Engineer: The target is a HEPN domain-containing protein.

Target sequence: MVDSSRYEDWLKMAQKDLRGAKILFEAAGTEELVAFHCQQAVEKYLKAFLIKETGMLHGGHYLMGLLKKCYKINPDFEKFTNHIAYLNSFYIETRYPSSEGLVVEEEDAKKCIEYASEVLAYIF

Starting nanobody, numbered sequentially along the chain: QVQLQESGGGLVQAGGSLRLSCAASGSTRFIDTMGWYRQAPGKEREFVAGITKGGRTDYADSVKGRFTISRDNDTVYLQMNSLKPEDTAVYYCAATDIPGPPSTGEYYYWGQGTQVTVSS

Predicted structure:
């Protein structure tokens, strides 16, 4: 059984990932890591919501799947569909070298930070 | 990476007004929330007011209706009206990269403080 105070731990870790992304962005050549940490921040945030509402840790790393679970509990989460889709579009680039010539550009990393920040600003 | 510089402190008679300013410089692009704390002698530092990038404000109960926080990009202001001797303290500007309510935020960047003294 998951303790209800555990969701706050997930929120704190989500905030650390977002802050880490913001710090990394100031250094050249970090774009994929920035996007990765934005994805991690949102994943942990959505899991925190689900723990708070259901008392259980919801596994997996599929952001759209997590969002759908959140949406079923609170339909207001639908407003983050485009944010989550955008963040998820860099999944391969943030974890593996790309043979397709796909890279995360500075403006992509900046938008990842903006979208992740908007999601984490939603207080539940 | 972020430097905060306060100004506008000083000595004022009870009932008077002061306006504090705080300018952020350095890596300010992702600052979300800026605010003010104060610390009177022998007391713990306490939250006064804060404002998010989106314009949400929080105030300590002791200053509601007398103090107004406002923000222009990376500069935050605290208009302090109807000042009381109890408002005497060092006022610190604070900032954080983390979204959330200003009153419960974790602030990573701090100014050196500016003295506000309210004489009776």
């Amino acid at each position: 059984m998951v303790d209800s105070s555990r969701y706050e731990d997930w929120l704190k870790m989500a905030q650390k990932d977002l802050r880490g992304a913001k710090i990394l962005f100031e250094a050249a050549g970090t774009e994929e890591l920035v996007a990765f940490h934005c994805q991690q921040a949102v994943e942990k945030y959505l899991k925190a919501f689900l723990i708070k509402e259901t008392g259980m840790l919801h596994g997996g790393h599929y952001l759209m799947g997590l969002l759908k679970k959140c949406y079923k509990i609170n339909p207001d989460f639908e407003k983050f569909t485009n944010h989550i889709a955008y963040l998820n579009s860099f999944y391969i680039e943030t974890r593996y070298p790309s043979s397709e010539g796909l890279v995360v550009e500075e403006e992509d990393a900046k938008k990842c930070i903006e979208y992740a920040s908007e999601v984490l600003a939603y207080i539940f | 990476q972020v430097q905060l510089q306060e100004s506008g402190g000083g000595l004022v008679q009870a009932g008077g007004s002061l306006r504090l300013s705080c300018a952020a410089s350095g890596s300010t692009r992702f600052i979300d929330t800026m605010g003010w704390y104060r610390q009177a002698p022998g007391k713990e530092r306490e939250f006064v007011a804060g404002i998010t990038k989106g314009g949400r404000t929080d105030y300590a109960d002791s200053v509601k209706g007398r103090f107004t926080i406002s923000r222009d990009n990376d500069t935050v202001y605290l208009q302090m009206n109807s000042l009381k001797p109890e408002d005497t303290a060092v006022y610190y500007c604070a900032a954080t990269d983390i979204p959330g309510p200003p009153s419960t935020g974790e602030y990573y960047y701090w100014g050196q403080g500016t003295q506000v003294t309210v004489s009776s």

Analyst: All structures and binding outcomes discussed here are computed rather than measured.

Engineer: The first step is F30D in the binder's CDR1. F30 rests against target K22, F25 and I113, with a backbone hydrogen bond to K22. What does aspartate do there?

Analyst: It gives a poorer predicted binder, so the starting design remains the parent. The variant cannot be placed reliably on the target. Aspartate probably fails to cover the nonpolar surface under the ring, and burying its charge would be costly.

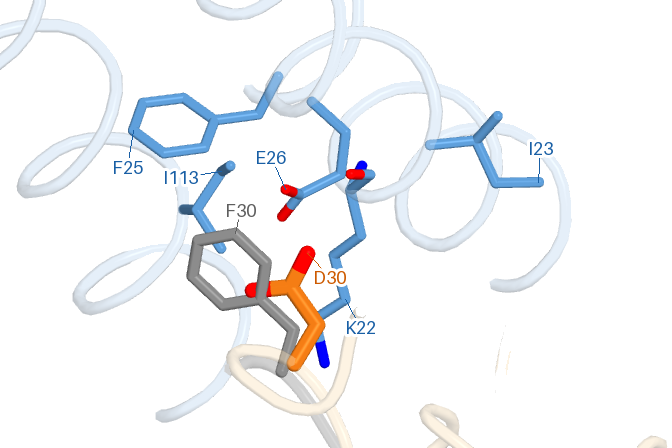
F30D overlaid on the parent's pose near target K22, F25 and I113, with the old side chain gray, the new one orange and target residues blue. In every panel, a dashed line is a polar contact in that particular model; the text follows the consensus of the predictions, so the two can differ.

Engineer: What about D97Q/Y108R in CDR3? Binder D97 has a salt bridge to target R19 and a backbone hydrogen bond to target K22, while binder Y108 lies against that same arginine.

Analyst: Computed binding goes down, and neither change is kept. There is no dependable pose to inspect, but removing a negative charge and adding a positive one beside target R19 plausibly turns attraction into repulsion.

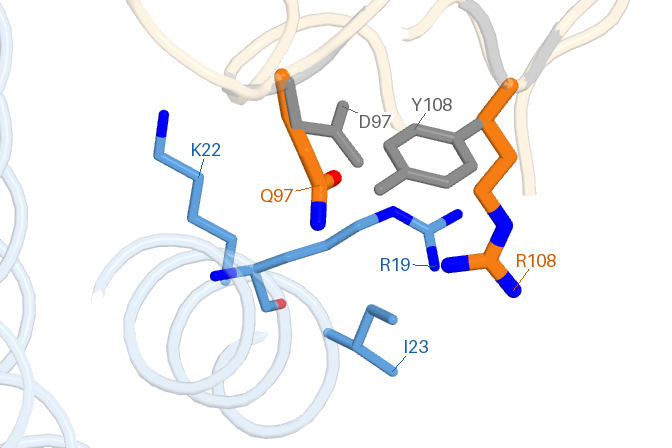
D97Q/Y108R overlaid on the parent's pose, with target R19, K22 and I23.

Engineer: Suppose those two neighbors of target R19 change as D97E/Y108F instead.

Analyst: That comes out ahead in the prediction and becomes the parent. Binder E97 keeps the salt bridge and backbone hydrogen bond, and now also lies along target R19 and K22. Binder F108 maintains the contact with the arginine. Glutamate's extra methylene may improve the fit while preserving the charge, though the two changes cannot be credited separately.

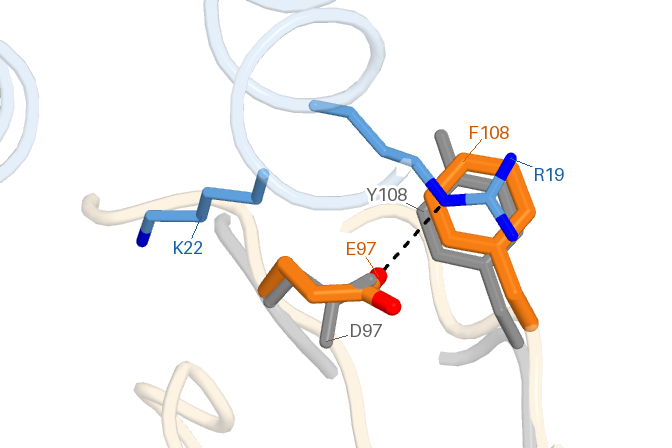
D97E/Y108F with target R19 and K22.

Engineer: How does T104G/F108I fare? Binder T104 has no consistent target contact, and F108 leans on target R19.

Analyst: It scores far below the parent and is dropped. No trustworthy pose emerges. Isoleucine lacks a flat face to lay against arginine, and glycine may loosen CDR3, so either could be responsible.

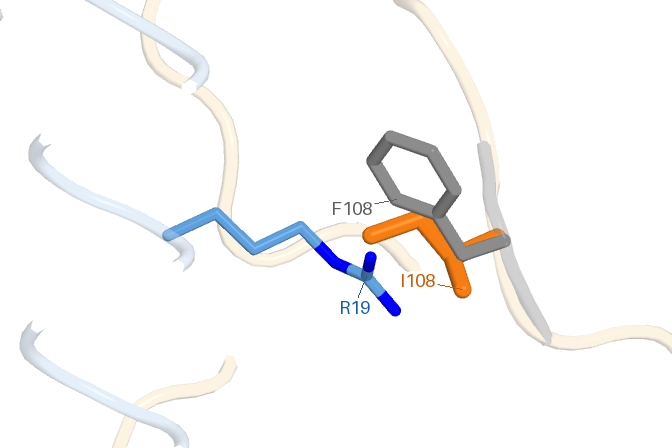
F108I overlaid on the parent's pose beside target R19.

Engineer: Next is R29K/R56T. Binder R29 touches target F25, and R56, in CDR2, touches target I123.

Analyst: The pair is computed to be unfavorable, so both arginines stay. Binder K29 still meets target F25 but sits near the positive charge of target K110, while binder T56 has no lasting contact. Repulsion, the lost contact or both could explain the drop.

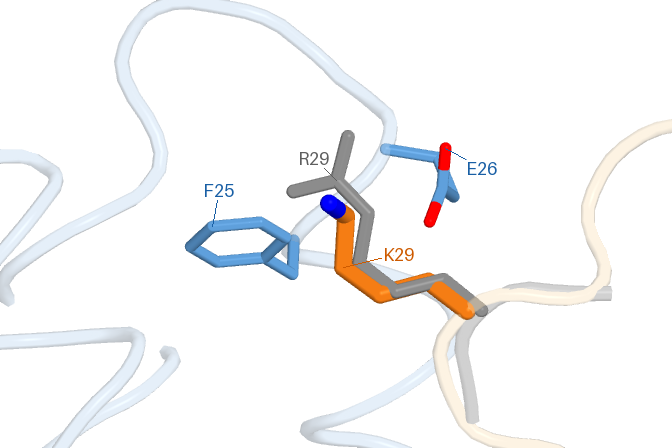
R29K with target F25 and E26.

Engineer: And F30Y, at the binder ring that sits against target K22, F25 and I113?

Analyst: This is a far poorer predicted binder, and F30 stays. The variant's placement is uncertain, but the site may have no room or hydrogen-bond partner for a hydroxyl. Together with F30D, this suggests that the position needs a wholly nonpolar side chain.

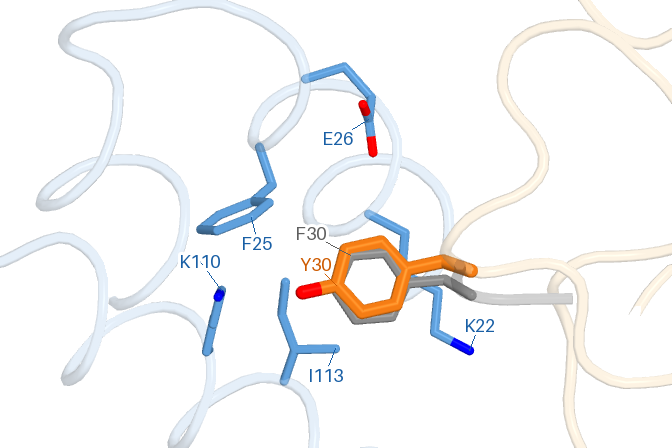
F30Y with target K22, F25, E26, K110 and I113.

Engineer: What happens with S27H/P101N? Binder S27 in CDR1 has no regular partner on the target, and P101 in CDR3 contacts target I123.

Analyst: Computed binding goes up, and both changes carry forward. Binder H27 reaches target E26, whereas binder N101 only grazes target I123. The added CDR1 contact may outweigh the diminished one in CDR3, but this step isolates neither change.

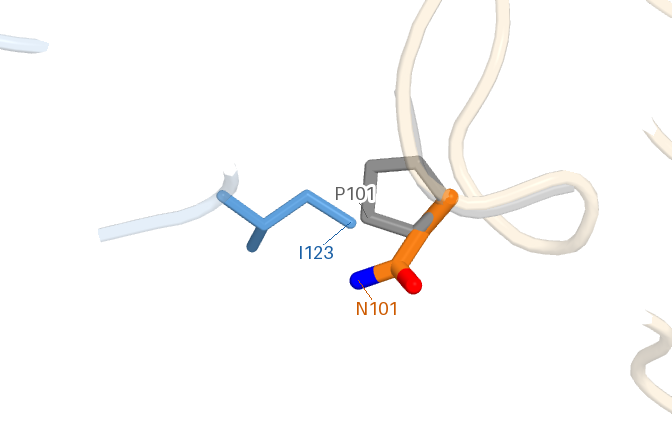
P101N beside target I123.

Engineer: Then comes T33I, at a CDR1 residue with no stable contact to the target.

Analyst: It scores above the parent and replaces it. I33 makes no stable contact either, but binder R29 gains a salt bridge to target E26, and binder I98 regains contact with target R19. The effect is presumably indirect, perhaps through internal packing that positions the loops.

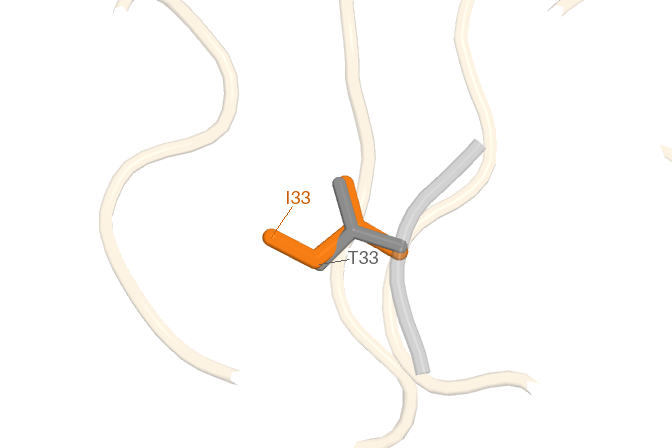
T33I, with no target residue near enough to be drawn.

Engineer: Binder I98 now nestles against target Q15 and R19. How does I98L compare?

Analyst: It comes out behind in the prediction, so isoleucine stays. Leucine touches the same target residues, which leaves the difference unexplained by the contacts.

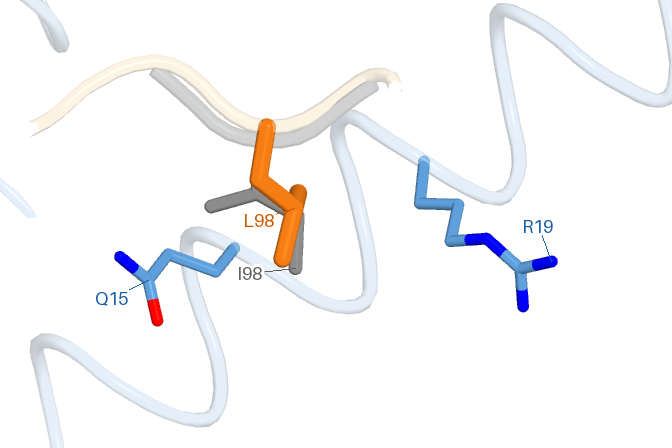
I98L with target Q15 and R19.

Engineer: What about Y109F? That CDR3 tyrosine hydrogen-bonds to target R19.

Analyst: The change is computed to be unfavorable and is not kept. Binder F109 hardly reaches the arginine, and binder I98 loses its contact with it too. Since only a hydroxyl is removed, its hydrogen bond likely helps hold target R19 where the rest of the loop can meet it.

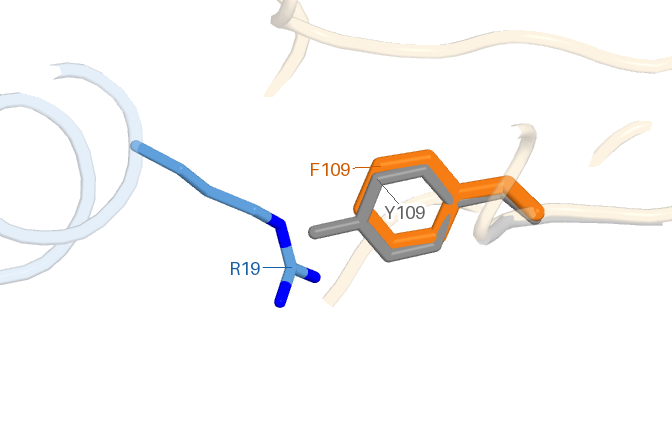
Y109F beside target R19.

Engineer: Take G100L/N101V. Both of these CDR3 residues only brush target I123 in the parent.

Analyst: Computed binding falls sharply, and the parent stands. The model finds no reliable arrangement for the complex. Glycine and asparagine can adopt turn geometries that are difficult for leucine and valine, so the pair may distort the loop.

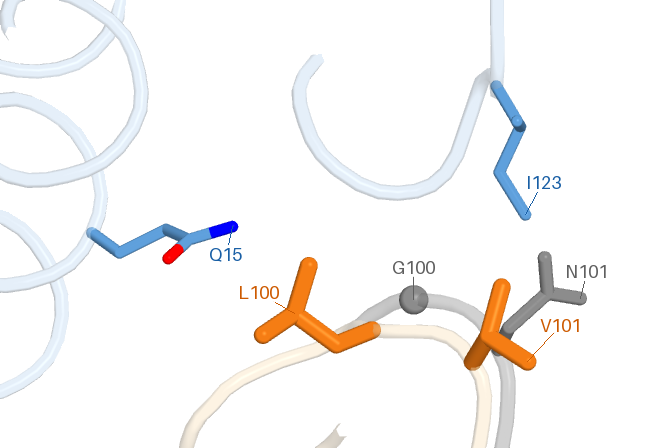
G100L/N101V with target Q15 and I123.

Engineer: Binder R56 by now has only a glancing contact with target I123. What does R56L do?

Analyst: The prediction is essentially level, and the parent keeps R56. Leucine also just skims target I123, which suggests that this CDR2 position contributes little in the current design.

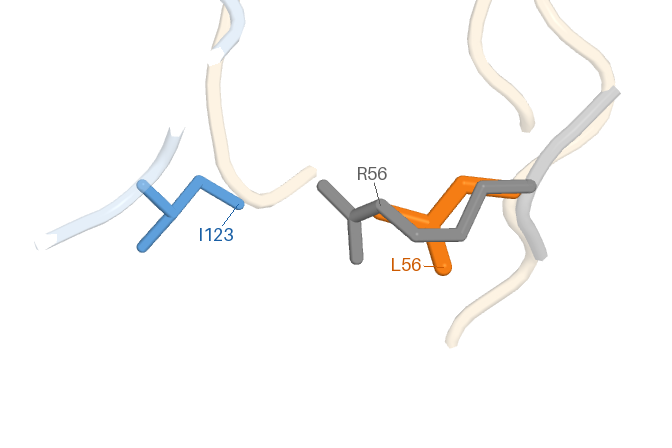
R56L beside target I123.

Engineer: How about R29Y/Y109Q? Binder R29 lies against target F25 and forms a salt bridge with E26, while binder Y109 has its hydrogen bond to target R19.

Analyst: The variant comes out far behind in the prediction and is discarded. Binder Y29 contacts target K110 and E114 instead, hydrogen-bonding to the latter. Binder Q109 has no persistent contact, and E97 loses its close packing with target R19. The new contacts apparently cannot make up for losses in both loops.

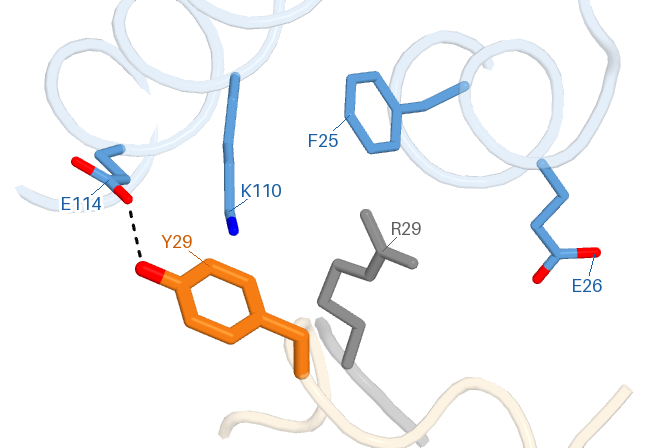
R29Y with target F25, E26, K110 and E114.

Engineer: Now R29W/P99L. Binder R29 again starts beside target F25 and E26, and binder P99 sits against target L18, L120 and A121.

Analyst: It scores far below the parent, so neither change survives. Without a credible pose, the new contacts are unknown. Tryptophan cannot form the salt bridge, and leucine may crowd the proline's site or reshape CDR3.

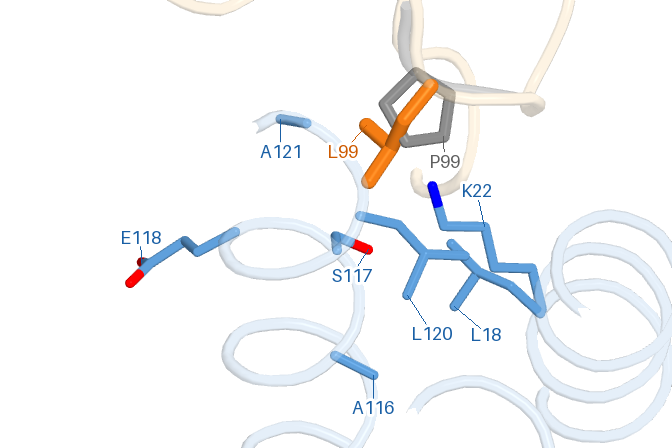
P99L overlaid on the parent's pose, with target residues including L18, S117, L120 and A121.

Engineer: What is the result of R56K/F108Q? Binder R56 is at the fringe of target I123, and binder F108 lies against target R19.

Analyst: It is a much poorer predicted binder, and the parent is unchanged. Its position on the target is unresolved. Because position 56 tolerates leucine, suspicion falls on the loss of the ring at 108, although that change is not tested alone.

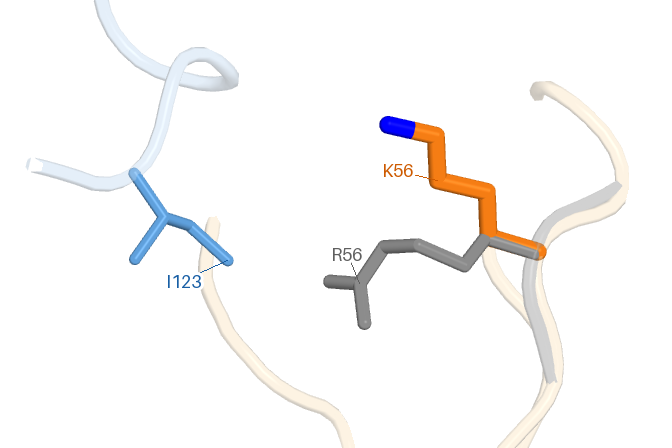
R56K overlaid on the parent's pose beside target I123.

Engineer: And P99V, at the binder proline that meets target L18, L120 and A121?

Analyst: Computed binding stays about the same, and proline is retained. Valine keeps those contacts, adds target S117 and makes a backbone hydrogen bond to target Q15. However, binder R29 loses its salt bridge to target E26, and binder I98 loses contact with target R19. The gains and losses may cancel.

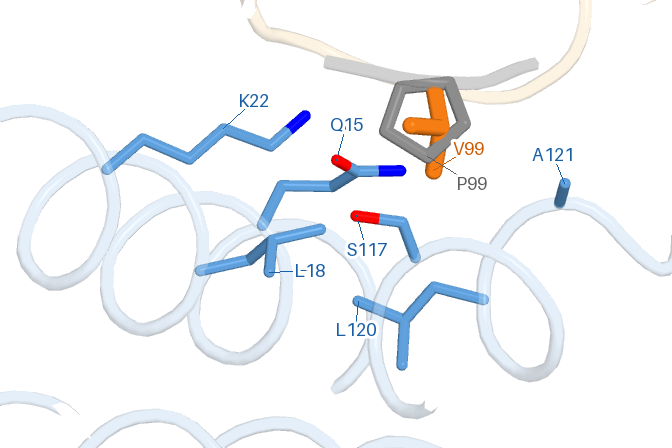
P99V with target Q15, L18, K22, S117, L120 and A121.

Engineer: Which design is best overall?

Analyst: The one carrying S27H/T33I/D97E/P101N/Y108F. It is a far better predicted binder than the starting design, with moderate confidence in its modelled interface.

Its sequence is: QVQLQESGGGLVQAGGSLRLSCAASGHTRFIDIMGWYRQAPGKEREFVAGITKGGRTDYADSVKGRFTISRDNDTVYLQMNSLKPEDTAVYYCAATEIPGNPSTGEYFYWGQGTQVTVSS

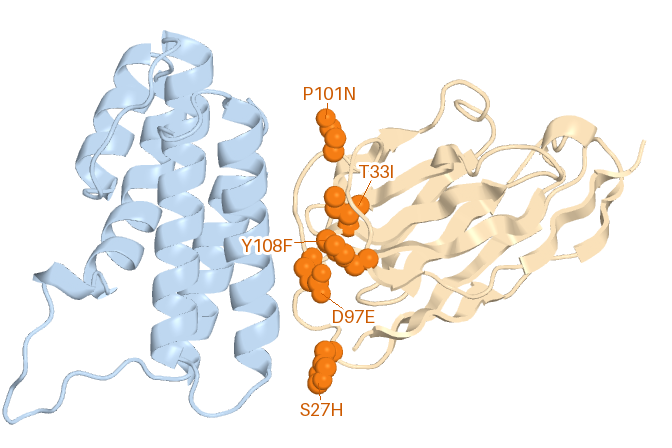
The final complex, with the target pale blue, the binder pale orange and the side chains that differ from the start as orange spheres.

Engineer: So what does this target want from a binder?

Analyst: The predictions favor CDR1 and CDR3 working together on a mostly helical surface. Around target R19, they favor an acid at binder position 97, an aromatic ring at 108 and a hydrogen-bonding tyrosine at 109, although the evidence for 97 and 108 comes from paired changes. Isoleucine is preferred to leucine at 98. At 99, a compact nonpolar residue, proline or valine, suits target L18, L120 and A121.

In CDR1, they favor phenylalanine at 30, against target K22, F25 and I113, and isoleucine at 33, apparently as indirect support. The best design also places binder H27 and R29 against target E26, though neither is examined alone. Binder position 56 appears less demanding.

They argue against a charge or hydroxyl at binder position 30 and against removing the hydroxyl at 109. Less directly, they discourage adding positive charge near target R19, giving up the binder's ring at 108, and putting branched nonpolar residues at both 100 and 101, where the loop hardly contacts the target but may need a particular shape.